The target was an HTH arsR-type domain-containing protein from Actinomycetes.

Target sequence: MTTTTAPNAPSASAPSATTTTACCGITTPGGLTREQAETNATLLKAVADPVRLRLLSIIRDSEGGEACVCDLTPAVGLAQPTVSHHLKVLTEAGLIEREKRGTWAWFRVVPSRLEDVRSIFA

Starting minibinder sequence: QEFEEIFALDDNYYRLFYLLEKYEKSGDEDEYDEIREQFSDELWERGIALYERYWQARKAAAHQ

Predicted complex (target, then binder):
Amino acid sequence: MTTTTAPNAPSASAPSATTTTACCGITTPGGLTREQAETNATLLKAVADPVRLRLLSIIRDSEGGEACVCDLTPAVGLAQPTVSHHLKVLTEAGLIEREKRGTWAWFRVVPSRLEDVRSIFA
Amino acid sequence: QEFEEIFALDDNYYRLFYLLEKYEKSGDEDEYDEIREQFSDELWERGIALYERYWQARKAAAHQ
């Protein structure tokens, strides 16, 4: 039991009252936390595939910013289960959102999530 | 023919192909999710790639 001085160190931090207006942790000082690195790695793995990059681009550039799996399948020339596999990976990474409309699923790109990908290397 | 040899090696590939062909007919993404949960990640990754080759071969034969 040698930690008797710890309580006396913190209170001098009146600096937070100085001029800071940054409230939301916009910048991560000292690099990524472990949790952030794990999140970024999962996100990068989700985009690191030629078919998934093609799917993202096709959905983004489609009319209205959305596309049906029925249109995506012929656009990439792959079996529907293959396309659905890739769409699931993208959905679970938060890069696209799925909406079921009748029999078919529709997908939209999540722009903030694409920005998250870009920002990893910013 | 290559696929018949793969099916003979592991009944899980046969079952996966059967389920995926069924899913192609239904188009229901919830059914896809249910199928996905039945297989280990290793079998799934390999099986999806094999199914794609099977599908491409089937598609090519339909053009003849």

All structures and outcomes described here were computed, not measured.

## Candidate 1: D30K

D30, in the binder's third helix, formed salt bridges with target R98 and K100, and the swap reversed its charge. The predicted binding call for D30K was a gain, and this candidate became the reference, the design that later swaps were made on and judged against.

K30 only grazed target K100, but neighboring binder E29 gained packing on target V69, a hydrogen bond to Q80 and a backbone-to-backbone bond with T103. The benefit probably came from this resettling of E29 more than from the lysine's own contact.

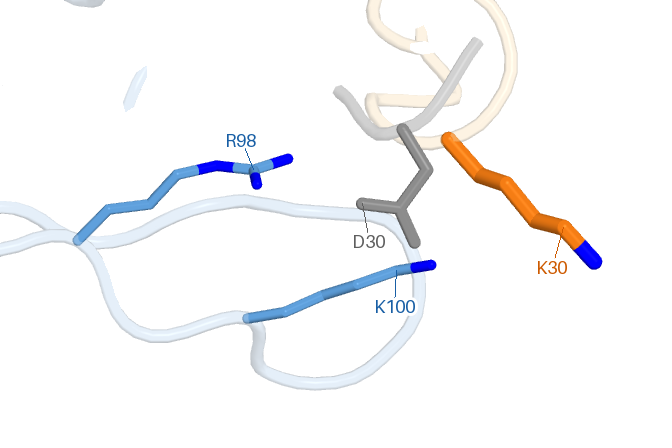
D30K beside target R98 and K100, with the old side chain gray, the new one orange and target residues blue. Only one of the repeated predictions is pictured each time, with dashes for its possible hydrogen bonds; the description keeps to bonds found in a majority of the models.

## Candidate 2: Y32H

Binder Y32, also in helix 3, lay against target S84 and hydrogen-bonded to the backbone of H85. The computed verdict on Y32H was a severely impaired binder.

The histidine touched target S84 and H85 and bonded to the backbone of P81, while binder E29 lost all its newly gained contacts. The smaller ring may have seated helix 3 differently, at the expense of E29.

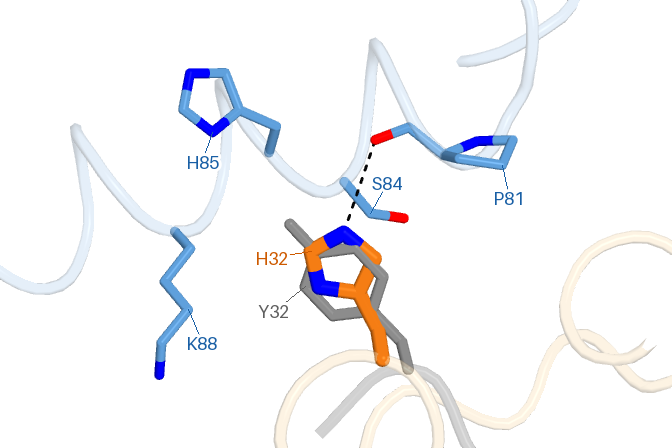
Y32H with target P81, S84, H85 and K88.

## Candidate 3: K30R/Q56F

Binder K30 scarcely reached target K100, while Q56, in helix 4, hydrogen-bonded to the backbone of target G77. The modelled grip of K30R/Q56F was far looser than that of the reference.

R30 made only glancing contacts. F56 rested on target L78, but had no polar group to replace the amide's bond, and nearby binder E52 lost its hydrogen bonds to target A79 and T82. Disruption along helix 4 seemed the likelier cause, although neither swap was tested alone.

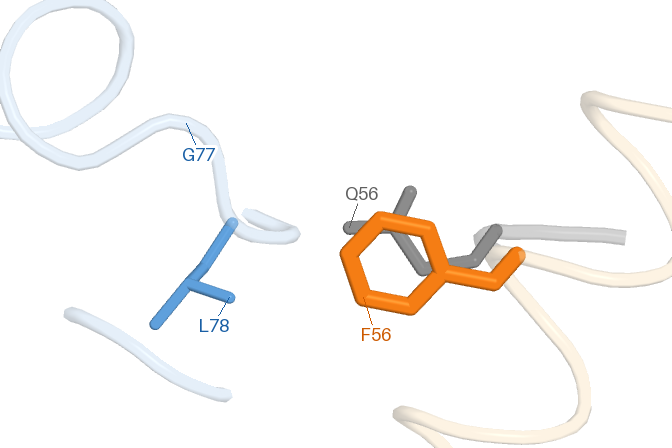
Q56F with target G77 and L78.

## Candidate 4: Y23Q

Y23, in the binder's second helix, hydrogen-bonded to target Q80 and S84 and lay against Q80 and P81. Given Y23Q, the candidate was expected to fall far short of the reference in binding.

No reliable bound arrangement emerged, so there were no new contacts to read. Glutamine can form hydrogen bonds, but presumably lacked the reach and flat packing surface of tyrosine.

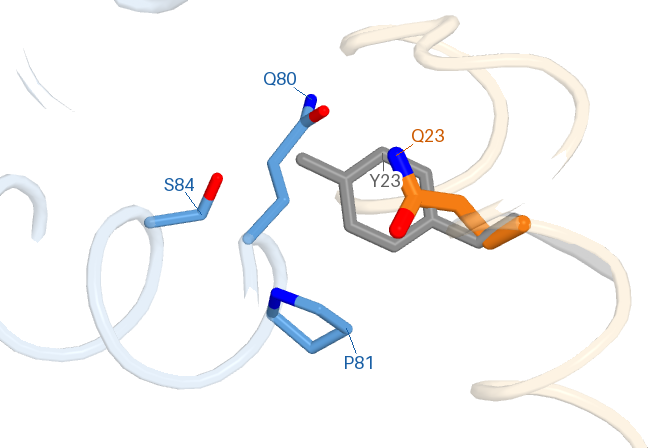
Y23Q with target Q80, P81 and S84.

## Candidate 5: Y23M

Methionine offered a flexible, nonpolar replacement for the same tyrosine beside target Q80, P81 and S84. With Y23M, the binder was predicted to bind much less strongly.

Again it could not be placed on the target with confidence. Taken with the glutamine result, this suggested that neither polarity nor hydrophobicity alone could stand in for a ring carrying a polar group.

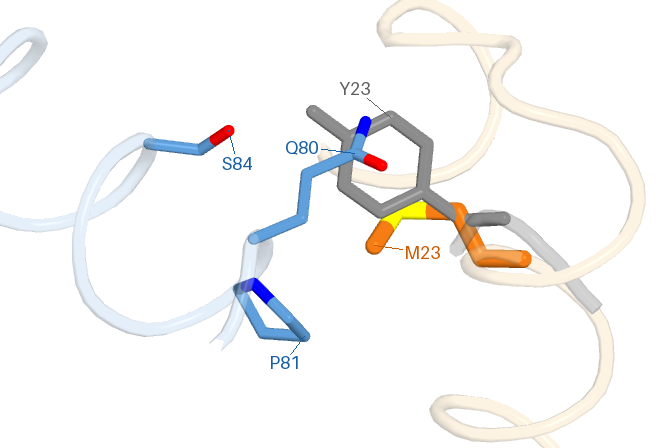
Y23M with target Q80, P81 and S84.

## Candidate 6: Y32W/E52R

Binder Y32 contacted target S84 and the H85 backbone. E52, in helix 4, touched target L78 and hydrogen-bonded to T82 and the backbone of A79. The Y32W/E52R pair badly compromised predicted affinity.

The binder's position was too uncertain to assign contacts. Tryptophan may have been too bulky, and arginine, a hydrogen-bond donor, was unlikely to replace an accepting carboxylate. Either swap, or both, could have been responsible.

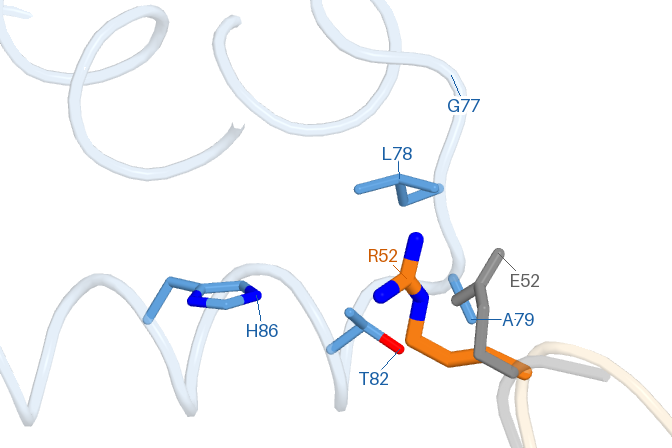
E52R, laid onto the earlier design's pose, with target G77, L78, A79, T82 and H86.

## Candidate 7: E29N

Binder E29, at the start of helix 3, touched target V69 and A105, hydrogen-bonded to Q80 and S84, and paired its backbone with that of T103. The predicted binding call for E29N was a loss.

Asparagine stayed against target A105 and found a hydrogen bond to R98, but gave up the other contacts. The shorter, neutral side chain apparently could not span the target's helix and strands as glutamate had.

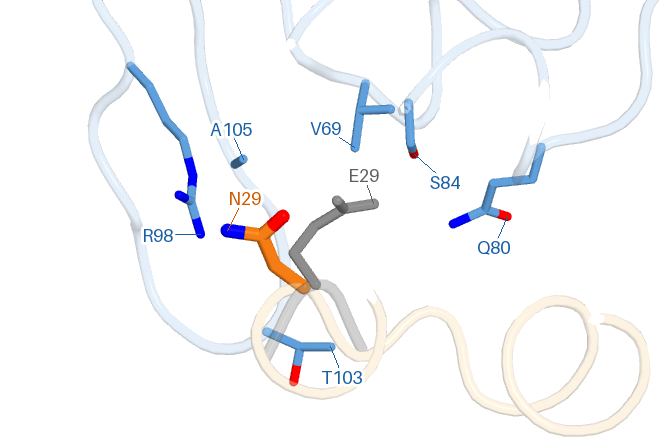
E29N with target V69, Q80, S84, R98, T103 and A105.

## Candidate 8: K30Y

This swap put an aromatic ring in place of binder K30, which only brushed target K100. The computed verdict on K30Y was a roughly equivalent binder, and the reference kept its lysine.

Y30 lay along target R98 and K100 and bonded to the K100 backbone. Meanwhile, binder E29 exchanged its contacts with target V69, Q80 and T103 for packing on S84 and F107. Gains at one position seem to have been offset next door.

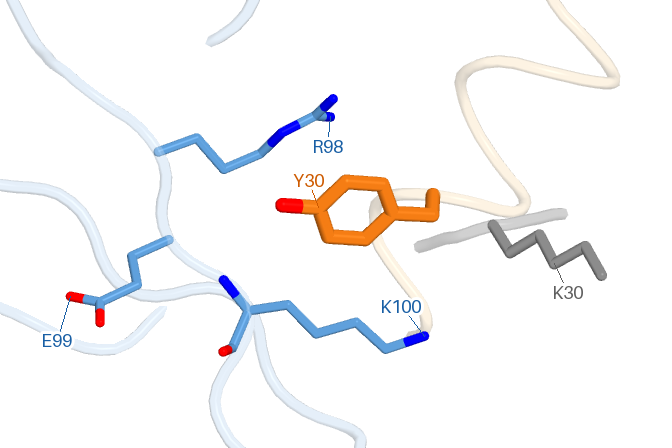
K30Y with target R98, E99 and K100.

## Candidate 9: R36M

Binder R36, farther along helix 3, rested against target K88. The modelled grip of R36M was far tighter than before, and the candidate, now carrying D30K/R36M, became the reference.

M36 kept the contact with target K88. Methionine can pack against a lysine's hydrocarbon stem without bringing a second positive charge close, so relief of repulsion was a likely explanation. Elsewhere, binder E29 gained a salt bridge to target R98 and packing on K100, though its hydrogen bond to S84 disappeared, as did that between binder Y32 and target H85.

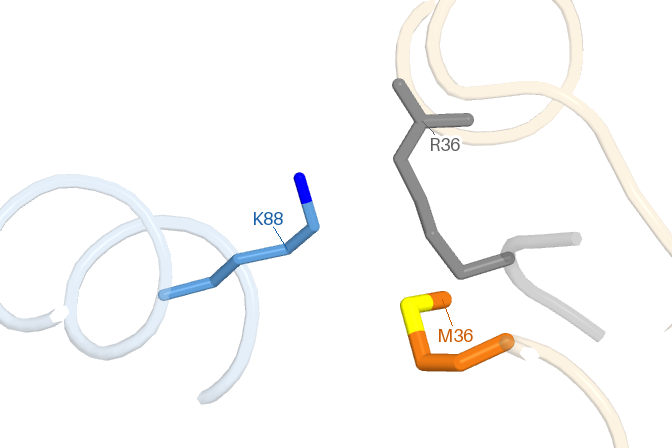
R36M with target K88.

## Candidate 10: Y23F/E29M

Binder Y23 still hydrogen-bonded to target Q80 and S84, while E29 paired with target R98 and contacted Q80, K100 and T103 through A105. Given Y23F/E29M, binding was expected to fall far below that of the reference.

F23 preserved the ring's packing but, lacking a hydroxyl, made neither hydrogen bond. M29 touched only target A105. Stripping polar groups from both sites probably caused the loss, though their shares could not be separated.

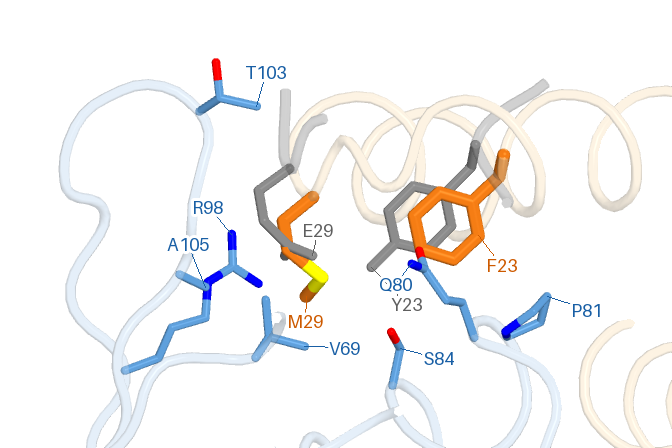
Y23F/E29M with target V69, Q80, P81, S84, R98, T103 and A105.

## Candidate 11: E29M/Y32F

Binder E29, with its salt bridge to target R98, was next replaced together with Y32, which now leaned on target S84 and R98. With E29M/Y32F, the binder was predicted to bind less strongly.

M29 touched target S84, R98 and A105, and F32 lay against P81, S84 and H85. The salt bridge at position 29 vanished, along with those from binder D33 to target K100 and binder D41 to target K88. Nonpolar packing apparently did not make up for these charge pairs.

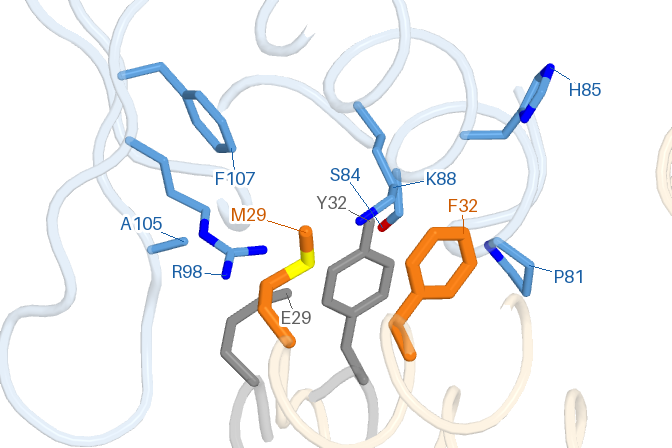
E29M/Y32F with target P81, S84, H85, K88, R98, A105 and F107.

## Candidate 12: Y32F

On its own, Y32F removed just the hydroxyl from the binder ring that touched target S84 and R98. The swap compromised predicted affinity.

The ring again left target R98 for P81 and H85. Binder E29 lost packing on target K100 and T103, and binder D41 lost its bridge to target K88. The hydroxyl may have helped orient the ring toward R98, even though it showed no hydrogen bond to the target in this reference.

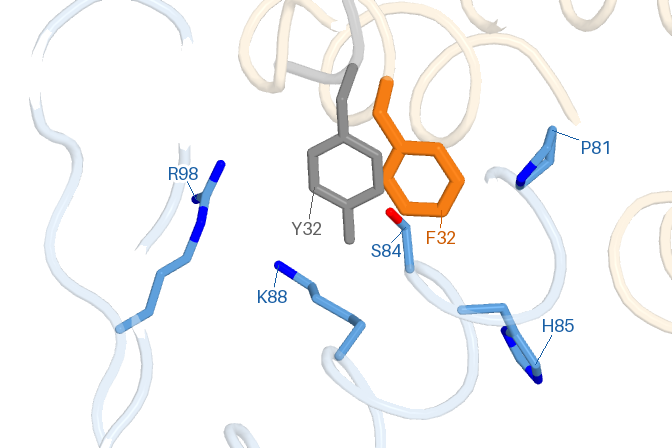
Y32F with target P81, S84, H85, K88 and R98.

## Candidate 13: Y23H

Histidine brought a smaller polar ring to the site where binder Y23 engaged target Q80, P81 and S84. The predicted binding call for Y23H was a large loss.

H23 made no persistent contact with the target, and binder E29 lost its salt bridge to target R98. In this setting, the shorter side chain seemed unable to hold on to the tyrosine's partners.

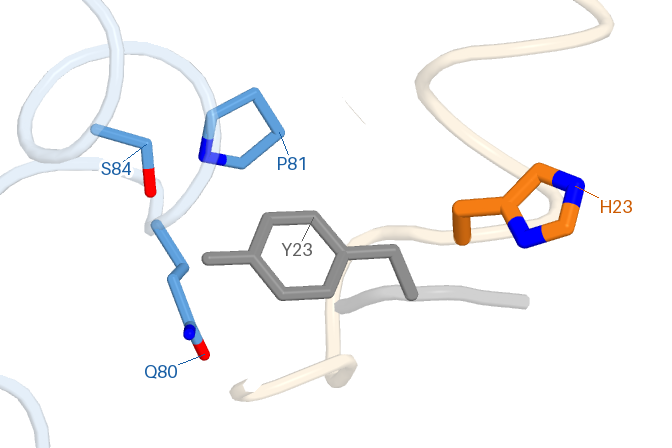
Y23H with target Q80, P81 and S84.

## Candidate 14: E24F

Binder E24, in helix 2, sat against target P81. The computed verdict on E24F was a greatly impaired binder.

F24 covered target A79 as well as P81, but the binder's fourth helix lost contacts: Y51 with target A79, W55 with target G77 and E45 with target H85. The bulky ring may have competed with that helix for the same patch of surface.

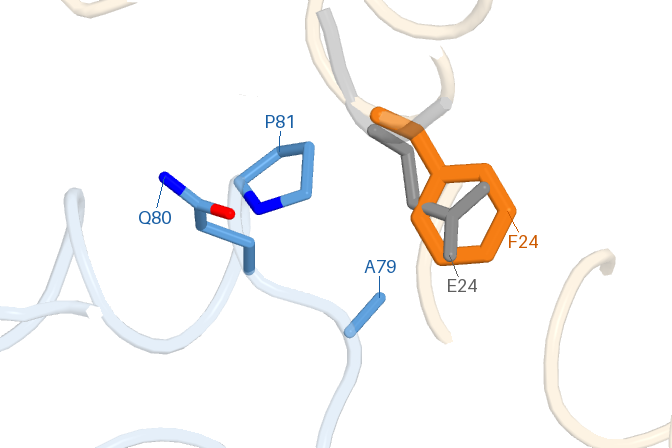
E24F with target A79, Q80 and P81.

## Candidate 15: Y23K

Lysine placed a long, charged chain where binder Y23 met target Q80, P81 and S84. The modelled grip of Y23K was much looser than that of the reference.

K23 found no lasting partner, and binder D28 and E29 lost their packing on target T103. Length and a hydrogen-bond donor were apparently insufficient without a rigid ring to lie against P81.

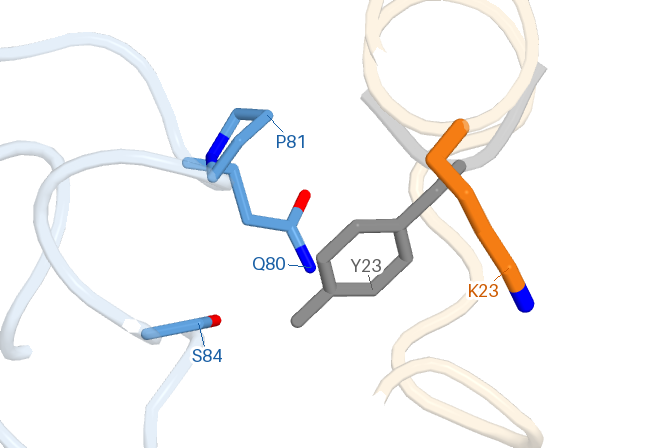
Y23K with target Q80, P81 and S84.

## Candidate 16: E24Q/K30D

One swap neutralized binder E24, which touched target P81. The other restored the original aspartate in place of K30, which hardly reached target K100. Given E24Q/K30D, the candidate was expected to surpass the reference in binding, and it became the new reference, with R36M retained.

Q24 lay against target A79 and P81 and hydrogen-bonded to the Q80 backbone, plausibly because an amide can donate a bond where a carboxylate cannot. D30 regained its salt bridge to target K100. Either swap could have helped, and since removing D30 had earlier been favorable, its value may have depended on its surroundings.

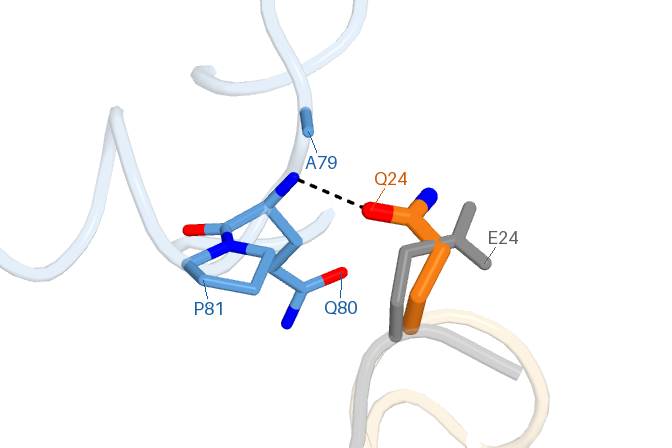
E24Q with target A79, Q80 and P81.

## Candidate 17: Y23H/E45L

Binder Y23 hydrogen-bonded to target Q80 and S84 and lay against Q80 and P81, while E45, in helix 4, touched target H85. With Y23H/E45L, the binder was predicted to bind about as strongly as before, and the reference stood.

L45 made little contact with target H85. H23 now rested on target Q80 and P81 and bonded to S84, in contrast to its detachment in candidate 13. Neighboring binder Q24, which gained packing on target Q80, may have steadied the smaller ring, but D30 and L45 also distinguished the two candidates.

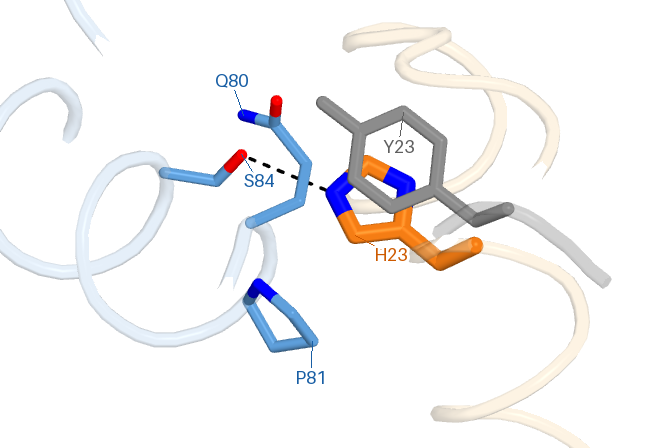
Y23H with target Q80, P81 and S84.

## The design and its interface

Candidate 16 was the best design overall, with predicted binding far better than at the start and a confidently modelled interface. Because position 30 had returned to aspartate, its net change was E24Q/R36M.

Final sequence: QEFEEIFALDDNYYRLFYLLEKYQKSGDEDEYDEIMEQFSDELWERGIALYERYWQARKAAAHQ

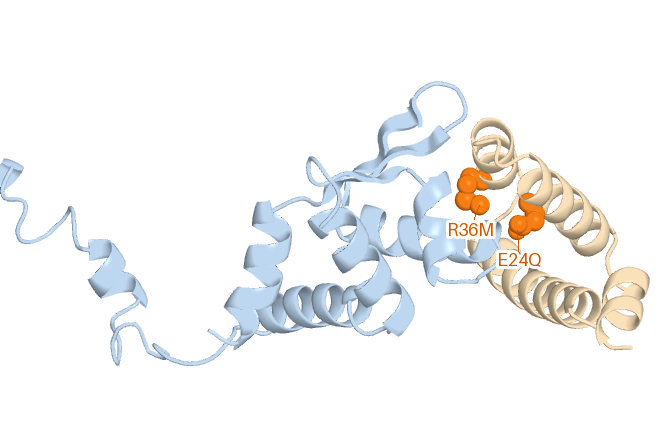
The whole final complex, with the target pale blue, the binder pale orange and the side chains changed by E24Q/R36M as orange spheres.

Around target Q80, P81 and S84, the predictions favored a ring able to hydrogen-bond at binder position 23. Tyrosine served throughout, whereas histidine was tolerated in only one setting. At position 24, the best design had an amide that reached the target's backbone.

Toward target R98 and K100, the predictions favored glutamate at binder position 29 and tyrosine at 32, with D33 supplying further salt bridges. Position 30 accepted varied chemistry. Beside target K88, they strongly preferred neutral methionine to arginine at binder position 36.

Helix 4 completed the interface. Binder W44, I48, Y51 and W55, never varied, covered target L78, A79, P81 and H85, while binder E52 and Q56 hydrogen-bonded to the backbone of the target's loop. Both polar residues appeared worth keeping, although each was replaced only in a paired swap.

The changes to avoid, on these predictions, were removing the binder's ring at 23, adding aromatic bulk at 24, giving up the long acidic side chain at 29 or the tyrosine hydroxyl at 32, and placing a positive charge against target K88.